# Fitting an antibody to a Streptomyces DUF2007 protein

A phenylalanine on a surface loop is the landmark of this site on a DUF2007 domain-containing protein from Streptomyces. Just beyond it come a glycine and a serine, then a short helical turn bearing a proline and a tyrosine.

Target sequence: MATTHEPQEADPYMATETLRAALGEAGIIFPSLGVDFGSPYLGLVQLGCVRADVAIRLAEHLRRGGPRSGQ

Starting antibody Fv: VH: QVQLVQSGAEVKKPGASVKVSCKASGYTFTRSAIHWVRQAPGQGLEWMGNISPDNGNTNYAEKFKNRVTMTRDTSISTAYMELSRLRSDDTAVYYCARLDFYGTTDYWGQGTLVTVSS VL: DIVMTQSPLSLPVTPGEPASISCRSSQNLDGSDFKRAVEWYLQKPGQSPQLLIYKASNRFSGVPDRFSGSGSGTDFTLKISRVEAEDVGVYYCFQVLETPFTFGQGTKVEIK

A model of the two together, with the target as the first chain:
């Protein structure tokens, strides 16, 4: 069985765990991160709510860590 | 083999609360959600809500939102549904069912009869 | 709330003959990405419901190929190509597009 080109929409659990790991490397926790079971066939990942300072830290990390900005 | 085993039948008076348990085995408990569905005697199925054991997030049907609480204990792979301020029309069999992350509801518990009578 | 309307509500059948059950929704169940958010269940007498069909047309593991589902939008059908005695019970359609998730009223299939 091939998993070649059906990324986050094909497996929302794997997308959730991938994001959780990346956030953890940045010291960031989204307390309500998980698969969205309110529309289960849509393959959605629920990010939930975070404190404003957490959102700012994430934004700073993304700007510095991006391929062009953080290399 | 996926298995959902529910707690035993209960008899309650109006105004009381009931808490039904659903112990899961045969799969990774935190990868799936648990639906709660009830069936009044001689009637059809009624969805009450679901819970994700991963993070505890819930979706409740509006009809039950102010009376139902769904929780879980991941250390024992068990989901719970508590219904408060019971009335006689809450008499039903209460089912738990696994909702996998691909969106299918594939395995059901055996059901728990809750009888509410004065 | 999305209303799921089944017909017929009672379906007496002769073994070996086909059966067809209709489920109509009050809203389009294809969603924005055309995934059909409909499941079909059988509840045999005295048992818990069991999944037959998911995403409107996919047979669940272990379900005999005499069961098939079809449809899109608001109109969905479960067919049994040749009814067997073990197929008696109540059949439900179920929408999982949006909360509250809702069942049809049920179709009681029995041998005549």
């Amino acid at each position: 069985m091939a998993t070649t080109h059906e990324p986050q929409e094909a497996d929302p659990y794997m997308a959730t765990e991938t994001l959780r790991a990346a956030l953890g490397e940045a010291g960031i926790i989204f307390p309500s991160l998980g698969v969205d079971f309110g529309s289960p066939y849509l393959g959605l990942v629920q990010l939930g709510c975070v404190r404003a300072d957490v959102a700012i830290r994430l934004a700073e990390h993304l700007r510095r860590g991006g391929p062009r900005s953080g290399q | 083999q996926v298995q959902l085993v529910q707690s035993g039948a209960e008899v309650k008076k109006p105004g009381a609360s009931v808490k039904v348990s659903c112990k899961a085995s045969g799969y990774t408990f935190t990868r799936s959600a648990i639906h709660w569905v009830r069936q009044a005697p001689g009637q059809g199925l009624e969805w009450m809500g679901n819970i994700s054991p991963d993070n505890g997030n819930t979706n409740y049907a509006e009809k039950f939102k102010n009376r139902v609480t769904m929780t879980r204990d991941t250390s024992i792979s068990t989901a719970y549904m508590e219904l408060s301020r019971l009335r006689s029309d809450d008499t039903a069999v209460y089912y738990c069912a696994r909702l996998d992350f691909y969106g299918t509801t594939d395995y059901w518990g055996q059901g728990t009869l809750v009888t509410v009578s004065s | 709330d999305i209303v799921m309307t089944q017909s017929p509500l009672s379906l007496p059948v002769t073994p070996g003959e086909p059966a067809s059950i209709s489920c109509r929704s009050s809203q389009n169940l294809d969603g924005s990405d055309f995934k059909r958010a409909v499941e079909w269940y059988l509840q045999k007498p005295g048992q818990s419901p069991q999944l037959l069909i998911y995403k409107a047309s996919n047979r669940f593991s272990g379900v005999p190929d005499r069961f098939s589902g079809s449809g899109s939008g608001t109109d969905f059908t479960l067919k049994i190509s040749r009814v067997e005695a073990e197929d008696v019970g109540v059949y439900y359609c179920f929408q999982v597009l949006e909360t509250p998730f809702t069942f049809g009223q049920g179709t009681k299939v029995e041998i005549k």

All structures and binding effects described here are computed, and none has been tested experimentally. Numbering runs sequentially along each chain and follows no antibody scheme. Binder residues are labelled VH or VL, and unlabelled residues belong to the target.

## Step 1: VH Ser32His, VH Leu99Glu and VH Asp100Asn

VH Leu99, in CDR-H3, rests against the target's Phe37 and Pro40, while VH Ser32 in CDR-H1 and VH Asp100 in CDR-H3 only graze Phe37. The variant is predicted to lose much of the starting design's affinity and is dropped.

No reliable bound structure emerges. Placing a carboxylate against two nonpolar residues is plausibly costly, but any of the three mutations could contribute.

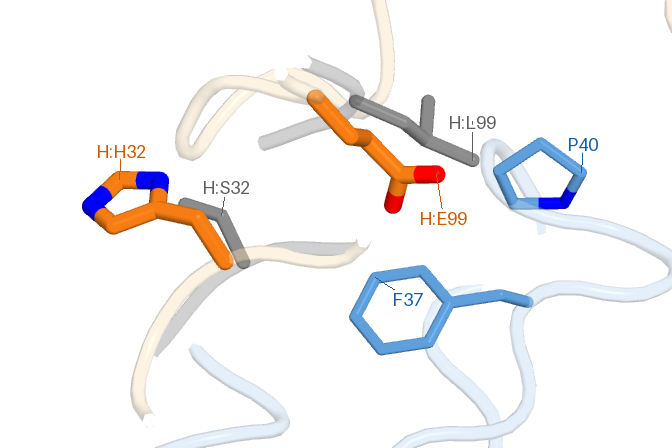
VH Leu99Glu and VH Ser32His are overlaid on the earlier pose near Phe37 and Pro40, with old side chains gray, new ones orange and target residues blue. Throughout, dashed lines are the polar contacts of just the one model drawn; the text follows the consensus of the predictions, so the two can differ.

## Step 2: VL Lys35Ile and VL Phe101Pro

VL Lys35, in CDR-L1, hydrogen-bonds to the backbone of Tyr41, and VL Phe101, in CDR-L3, covers Gly38 and Pro40. With this pair included, the binder is expected to underperform the starting design, which stays.

The new contacts are uncertain. Isoleucine has no side-chain donor and proline has no aromatic face, so each may give up a useful interaction.

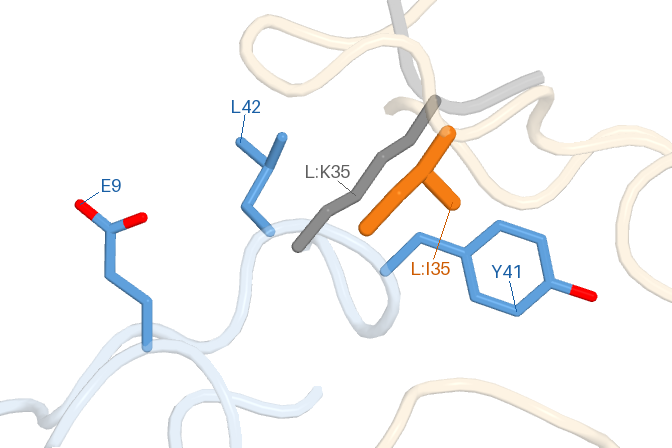
VL Lys35Ile is overlaid on the earlier pose beside target Glu9, Tyr41 and Leu42.

## Step 3: VH Asp100Met, VL Glu39Met and VL Phe101Tyr

VH Asp100 brushes Phe37, VL Glu39 in CDR-L1 touches and hydrogen-bonds to Tyr41, and VL Phe101 lies on Gly38 and Pro40. The mutated binder is predicted to bind far less avidly than the starting design and is set aside.

Its position on the target is unresolved. A lost hydrogen bond or a hydroxyl forced into a snug contact could be responsible.

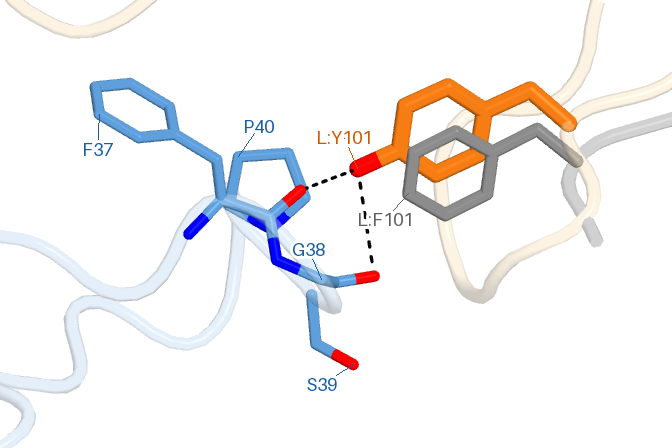
VL Phe101Tyr is shown with target Phe37, Gly38, Ser39 and Pro40.

## Step 4: VH Arg31Asn

VH Arg31, in CDR-H1, leans on Tyr13 in a target helix. Introducing asparagine sharply decreases predicted affinity, so arginine stays.

Although no dependable pose results, a lone mutation ties the loss to this position. Asparagine probably lacks the reach and positive charge that suit a tyrosine with acidic neighbours.

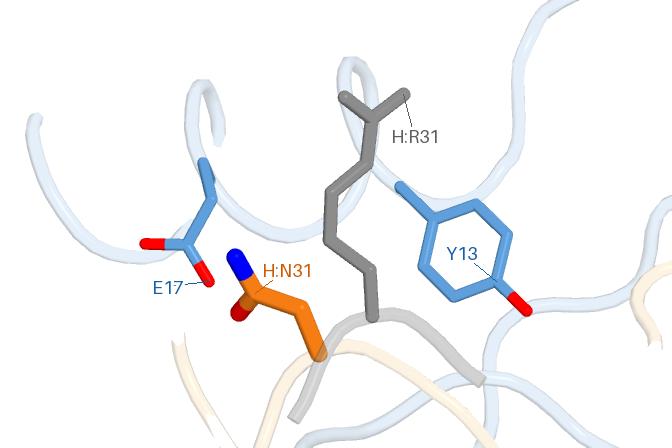
VH Arg31Asn is shown with target Tyr13 and Glu17.

## Step 5: VL Glu98Asn

VL Glu98, in CDR-L3, makes glancing contact with Gly38. Swapped into the starting design, asparagine does not appreciably alter predicted binding and is not kept.

The new residue has no lasting contact with the target, suggesting that this side chain contributes little.

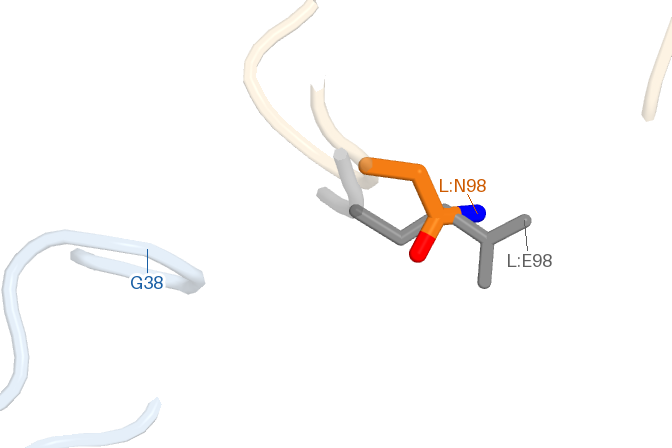
VL Glu98Asn is shown beside target Gly38.

## Step 6: VH Thr104Asn, VL Asp33Asn and VL Lys55Leu

VH Thr104 in CDR-H3 skims Tyr41, and VL Asp33 in CDR-L1 skims Leu42. VL Lys55, in CDR-L2, lies against Tyr41 and hydrogen-bonds to it through its own backbone. When these mutations are applied, modelled binding weakens, and the starting design remains.

The variant cannot be placed with confidence. Branched leucine may fit the tyrosine less well than flexible lysine, but its effect is not isolated.

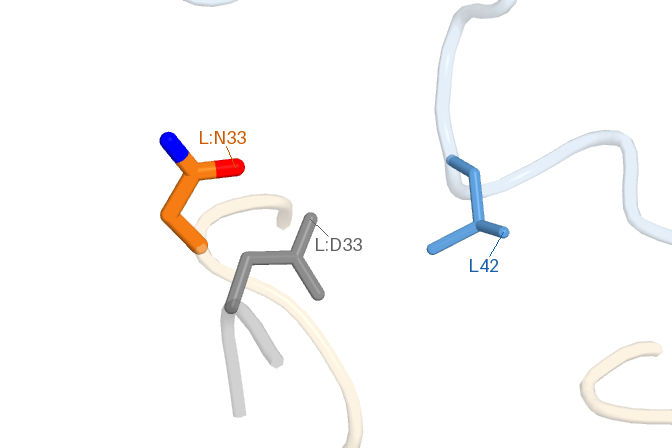
VL Asp33Asn is shown beside target Leu42.

## Step 7: VH Ser52Asn

VH Ser52, in CDR-H2, sits against Phe37. The asparagine variant is predicted to gain affinity and becomes the best design so far.

VH Asn52 keeps the ring contact and adds a hydrogen bond to the backbone of Val35, while VH Asn57 loses its bond to the backbone of target Ser32. Loops often leave backbone groups available for pairing, and the longer amide apparently reaches one that serine cannot.

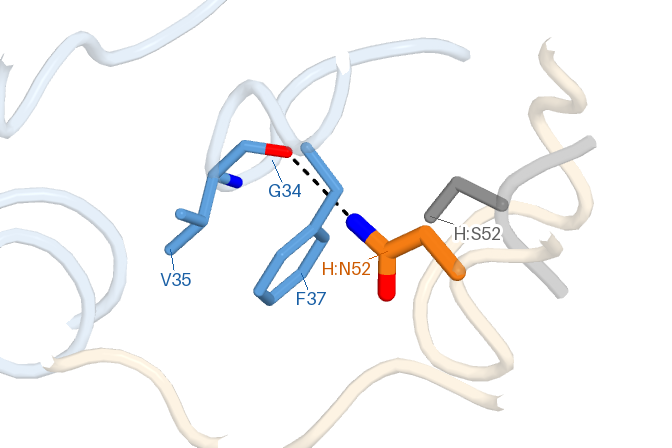
VH Ser52Asn is shown with target Gly34, Val35 and Phe37.

## Step 8: VH Ser32Asn

VH Ser32 has only marginal contact with Phe37. With asparagine here, the binder is expected to fall far short of the best design so far, and the mutation is discarded.

There is no trustworthy pose, and the slight original contact does not explain so large a loss.

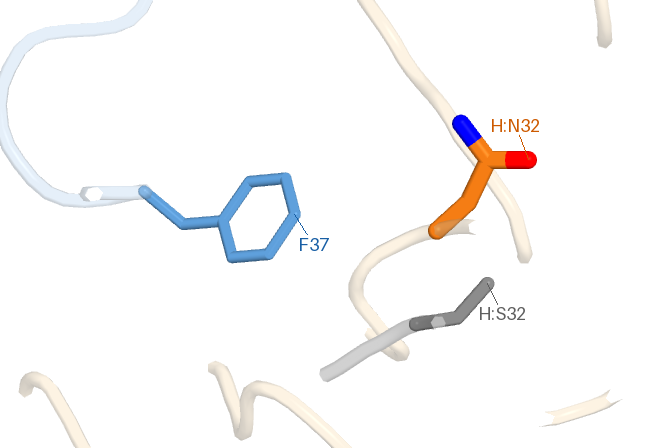
VH Ser32Asn is shown beside target Phe37.

## Step 9: VH Phe101Val

VH Phe101, in CDR-H3, presses against Asp11, Pro12 and Tyr13. The binder with valine is predicted to bind more avidly than the best design so far and takes its place.

Of those three residues, VH Val101 retains only Pro12. A compact hydrophobic group may settle more easily at the start of this helix than a bulky ring, a reminder that touching more residues need not mean fitting better.

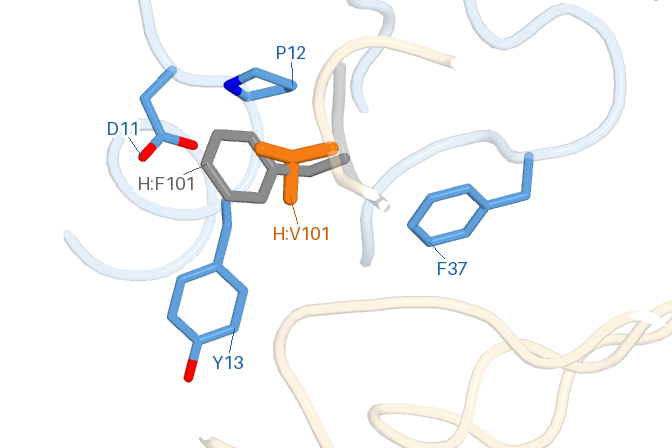
VH Phe101Val is shown with target Asp11, Pro12, Tyr13 and Phe37.

## Step 10: VL Glu98Asn

In the updated design, VL Glu98 still just brushes Gly38. Introducing asparagine leaves computed affinity essentially unchanged, so glutamate remains.

This time VL Asn98 hydrogen-bonds to Ser39. Such a bond may bring little net benefit if it merely replaces bonds to water.

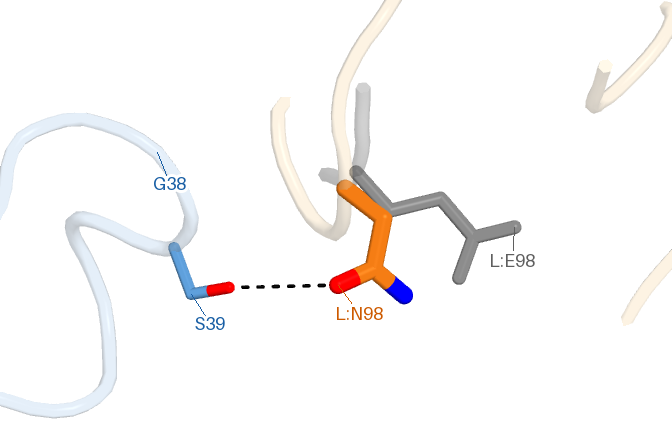
VL Glu98Asn is shown with target Gly38 and Ser39.

## Step 11: VH Ser32Tyr, VL Ser32Lys and VL Val38Leu

VH Ser32 grazes Phe37, while in CDR-L1, VL Ser32 grazes Leu42 and VL Val38 grazes Tyr41. Swapped into the best design so far, the trio boosts predicted binding and is carried forward.

VH Tyr32 still scarcely meets Phe37, neither new VL residue holds a contact, and VH Leu99 loses Pro40. These contacts do not explain the gain, which might involve loop shape or charge. That tyrosine is accommodated argues against size alone as asparagine's problem in step 8.

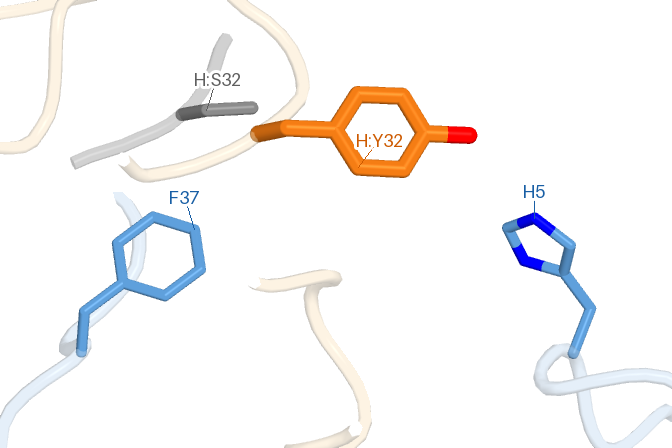
VH Ser32Tyr is shown with target His5 and Phe37.

## Step 12: VH Asn50Tyr and VL Val96Trp

VH Asn50, in CDR-H2, hydrogen-bonds to the backbone of Phe37, and VL Val96, in CDR-L3, abuts Tyr41. When both mutations are applied, binding is expected to weaken, so neither is kept.

VH Tyr50 contacts Phe37 and Gly38 and bonds to the Gly38 backbone, while VL Trp96 meets Pro40. The binder shifts: VH Leu99 leaves Phe37, and VH Val101 trades Pro12 and Val35 for Pro40. The larger rings seem to make their contacts at the expense of the existing fit.

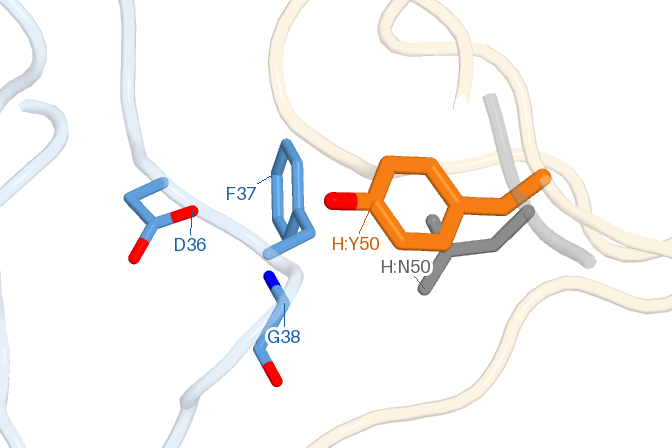
VH Asn50Tyr is shown with target Asp36, Phe37 and Gly38.

## Step 13: VH Leu99Tyr, VH Gly103Glu and VL Ala37Trp

VH Leu99 rests on Phe37, nearby VH Gly103 lightly touches Pro40 and Tyr41, and VL Ala37 in CDR-L1 sits against Tyr41. This variant is predicted to lose affinity and is dropped.

VH Tyr99 keeps Phe37, VL Trp37 spans Pro40 and Tyr41, and VH Glu103 finds no stable partner. The pose moves, bringing VH Asp100 and VH Tyr102 to Tyr13 and taking VH Val101 from Pro12 to Pro40. VH Arg31 loses Tyr13, and VH Asn55 loses its bond to the Leu33 backbone. Added bulk again appears to displace useful contacts.

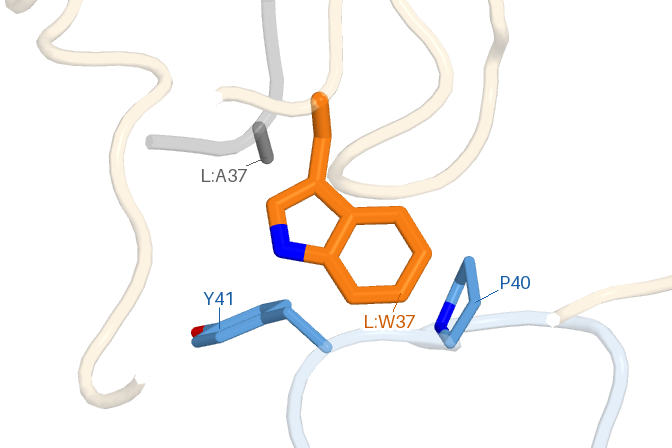
VL Ala37Trp is shown with target Pro40 and Tyr41.

## Step 14: VL Phe101Leu

VL Phe101 covers Gly38 and Pro40. With leucine included, the binder is expected to trail the best design so far by a wide margin, so phenylalanine stays.

VL Leu101 holds Pro40 but loses Gly38, and VH Leu99 regains Pro40. Glycine leaves its backbone exposed, and a flat ring probably covers it better than a branched chain. This position may also have contributed to the losses in steps 2 and 3.

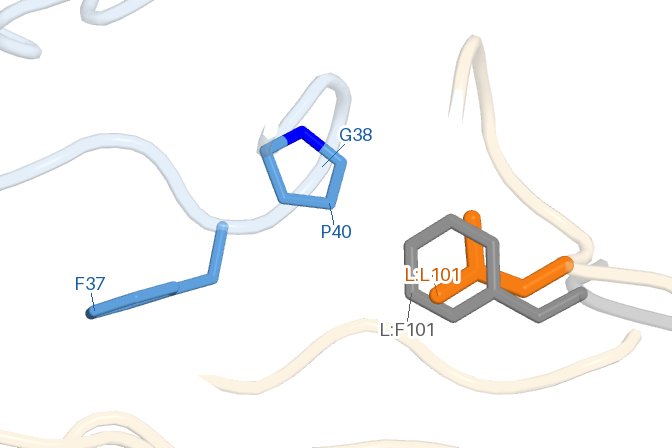
VL Phe101Leu is shown with target Phe37, Gly38 and Pro40.

## Step 15: VL Gly31Val and VL Thr99Ala

VL Gly31, in CDR-L1, has no consistent target contact, and VL Thr99, in CDR-L3, lies against Gly38. The binder with both mutations is predicted to bind more avidly and becomes the best design so far.

VL Val31 now reaches Tyr41. VL Ala99 stays against Gly38 and gains a hydrogen bond between their backbones, perhaps because a smaller side chain allows a closer approach. Either mutation, or both, could supply the gain.

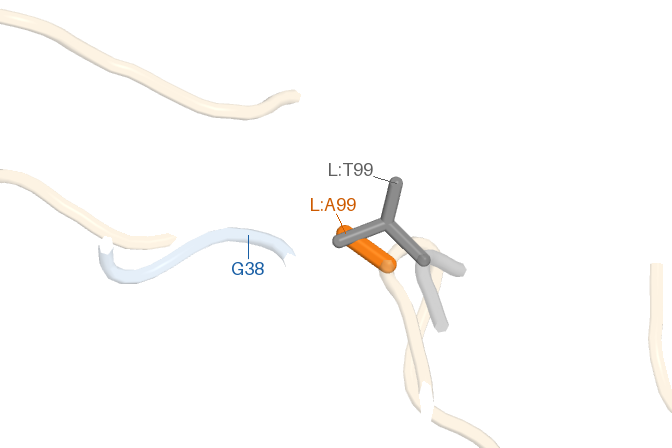
VL Thr99Ala is shown beside target Gly38.

## Step 16: VH Arg31His, VH Gly103Arg and VL Leu38Val

VH Arg31 now forms a salt bridge with Asp11 as well as leaning on Tyr13. VH Gly103 skims Pro40 and Tyr41, and VL Leu38 skims Tyr41. Introducing these mutations decreases predicted affinity, and none is retained.

VH His31 hardly reaches Tyr13, VH Arg103 settles against it, and VL Val38 makes no lasting contact. VH Asn55 and VH Asp100 gain hydrogen bonds to Gln46 and Tyr13 respectively, but VH Leu99 leaves Phe37, and VH Val101 exchanges Pro12 and Val35 for Pro40. The lost salt bridge and packing likely outweigh the additions.

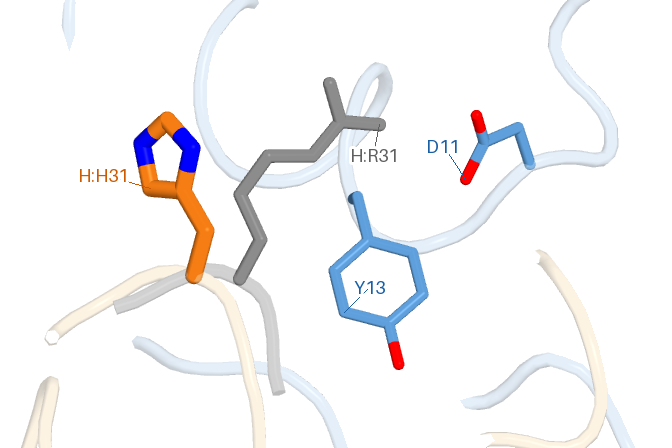
VH Arg31His is shown with target Asp11 and Tyr13.

## Step 17: VH Arg31His, VH Asp100Met and VL Phe101Leu

VH Arg31 engages Asp11 and Tyr13, VH Asp100 brushes Phe37, and VL Phe101 covers Gly38 and Pro40. Swapped into the best design so far, this set severely impairs predicted binding and is rejected.

The bound arrangement is uncertain, but the loss agrees with steps 4 and 14, where VH Arg31 and VL Phe101 are each replaced alone.

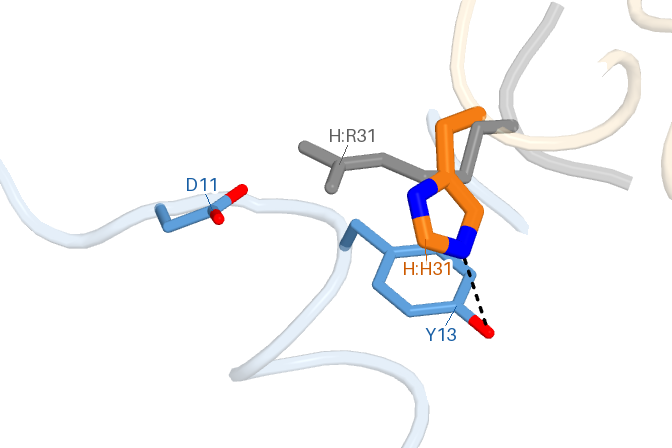
VH Arg31His is drawn beside target Asp11 and Tyr13.

## What this target wants from a binder

The best design overall comes from step 15 and is predicted to bind far better than the start, with a confidently modelled interface. It carries VH Ser32Tyr, VH Ser52Asn, VH Phe101Val, VL Gly31Val, VL Ser32Lys, VL Val38Leu and VL Thr99Ala.

Final sequence: VH: QVQLVQSGAEVKKPGASVKVSCKASGYTFTRYAIHWVRQAPGQGLEWMGNINPDNGNTNYAEKFKNRVTMTRDTSISTAYMELSRLRSDDTAVYYCARLDVYGTTDYWGQGTLVTVSS VL: DIVMTQSPLSLPVTPGEPASISCRSSQNLDVKDFKRALEWYLQKPGQSPQLLIYKASNRFSGVPDRFSGSGSGTDFTLKISRVEAEDVGVYYCFQVLEAPFTFGQGTKVEIK

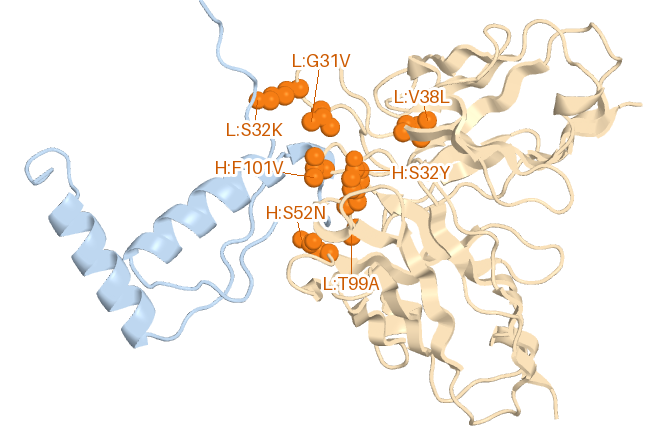
The final complex shows the target in pale blue, the binder in pale orange and side chains that differ from the start as orange spheres.

The predictions favor modestly sized side chains around the target's two loop-region rings. VH Ala33, VH Asn52, VH Leu99 and VH Val101 surround Phe37, while VL Val31, VL Ala37 and VL Val96 meet Tyr41 alongside the flexible VL Lys35 and VL Lys55. They also favor short amides in CDR-H2, where VH Asn50, VH Asn52 and VH Asn55 bond to target backbone and VH Asn57 bonds to Gln46. Nearby, VH Asp54 pairs with Arg20, though it also lies close to the like-charged Glu17.

The clearest predicted preferences come from single mutations: a long, positive arginine at VH 31 facing Asp11 and Tyr13, asparagine at VH 52 for the Val35 backbone, compact valine at VH 101 beside Pro12, and phenylalanine at VL 101 over Gly38 and Pro40. Alanine at VL 99 and valine at VL 31 are supported only as a pair.

The predictions disfavor shortening VH Arg31, removing the VL Phe101 ring, placing asparagine at VH 32, and adding large aromatic groups in combination around Phe37 and Tyr41, where new contacts tend to displace those already made.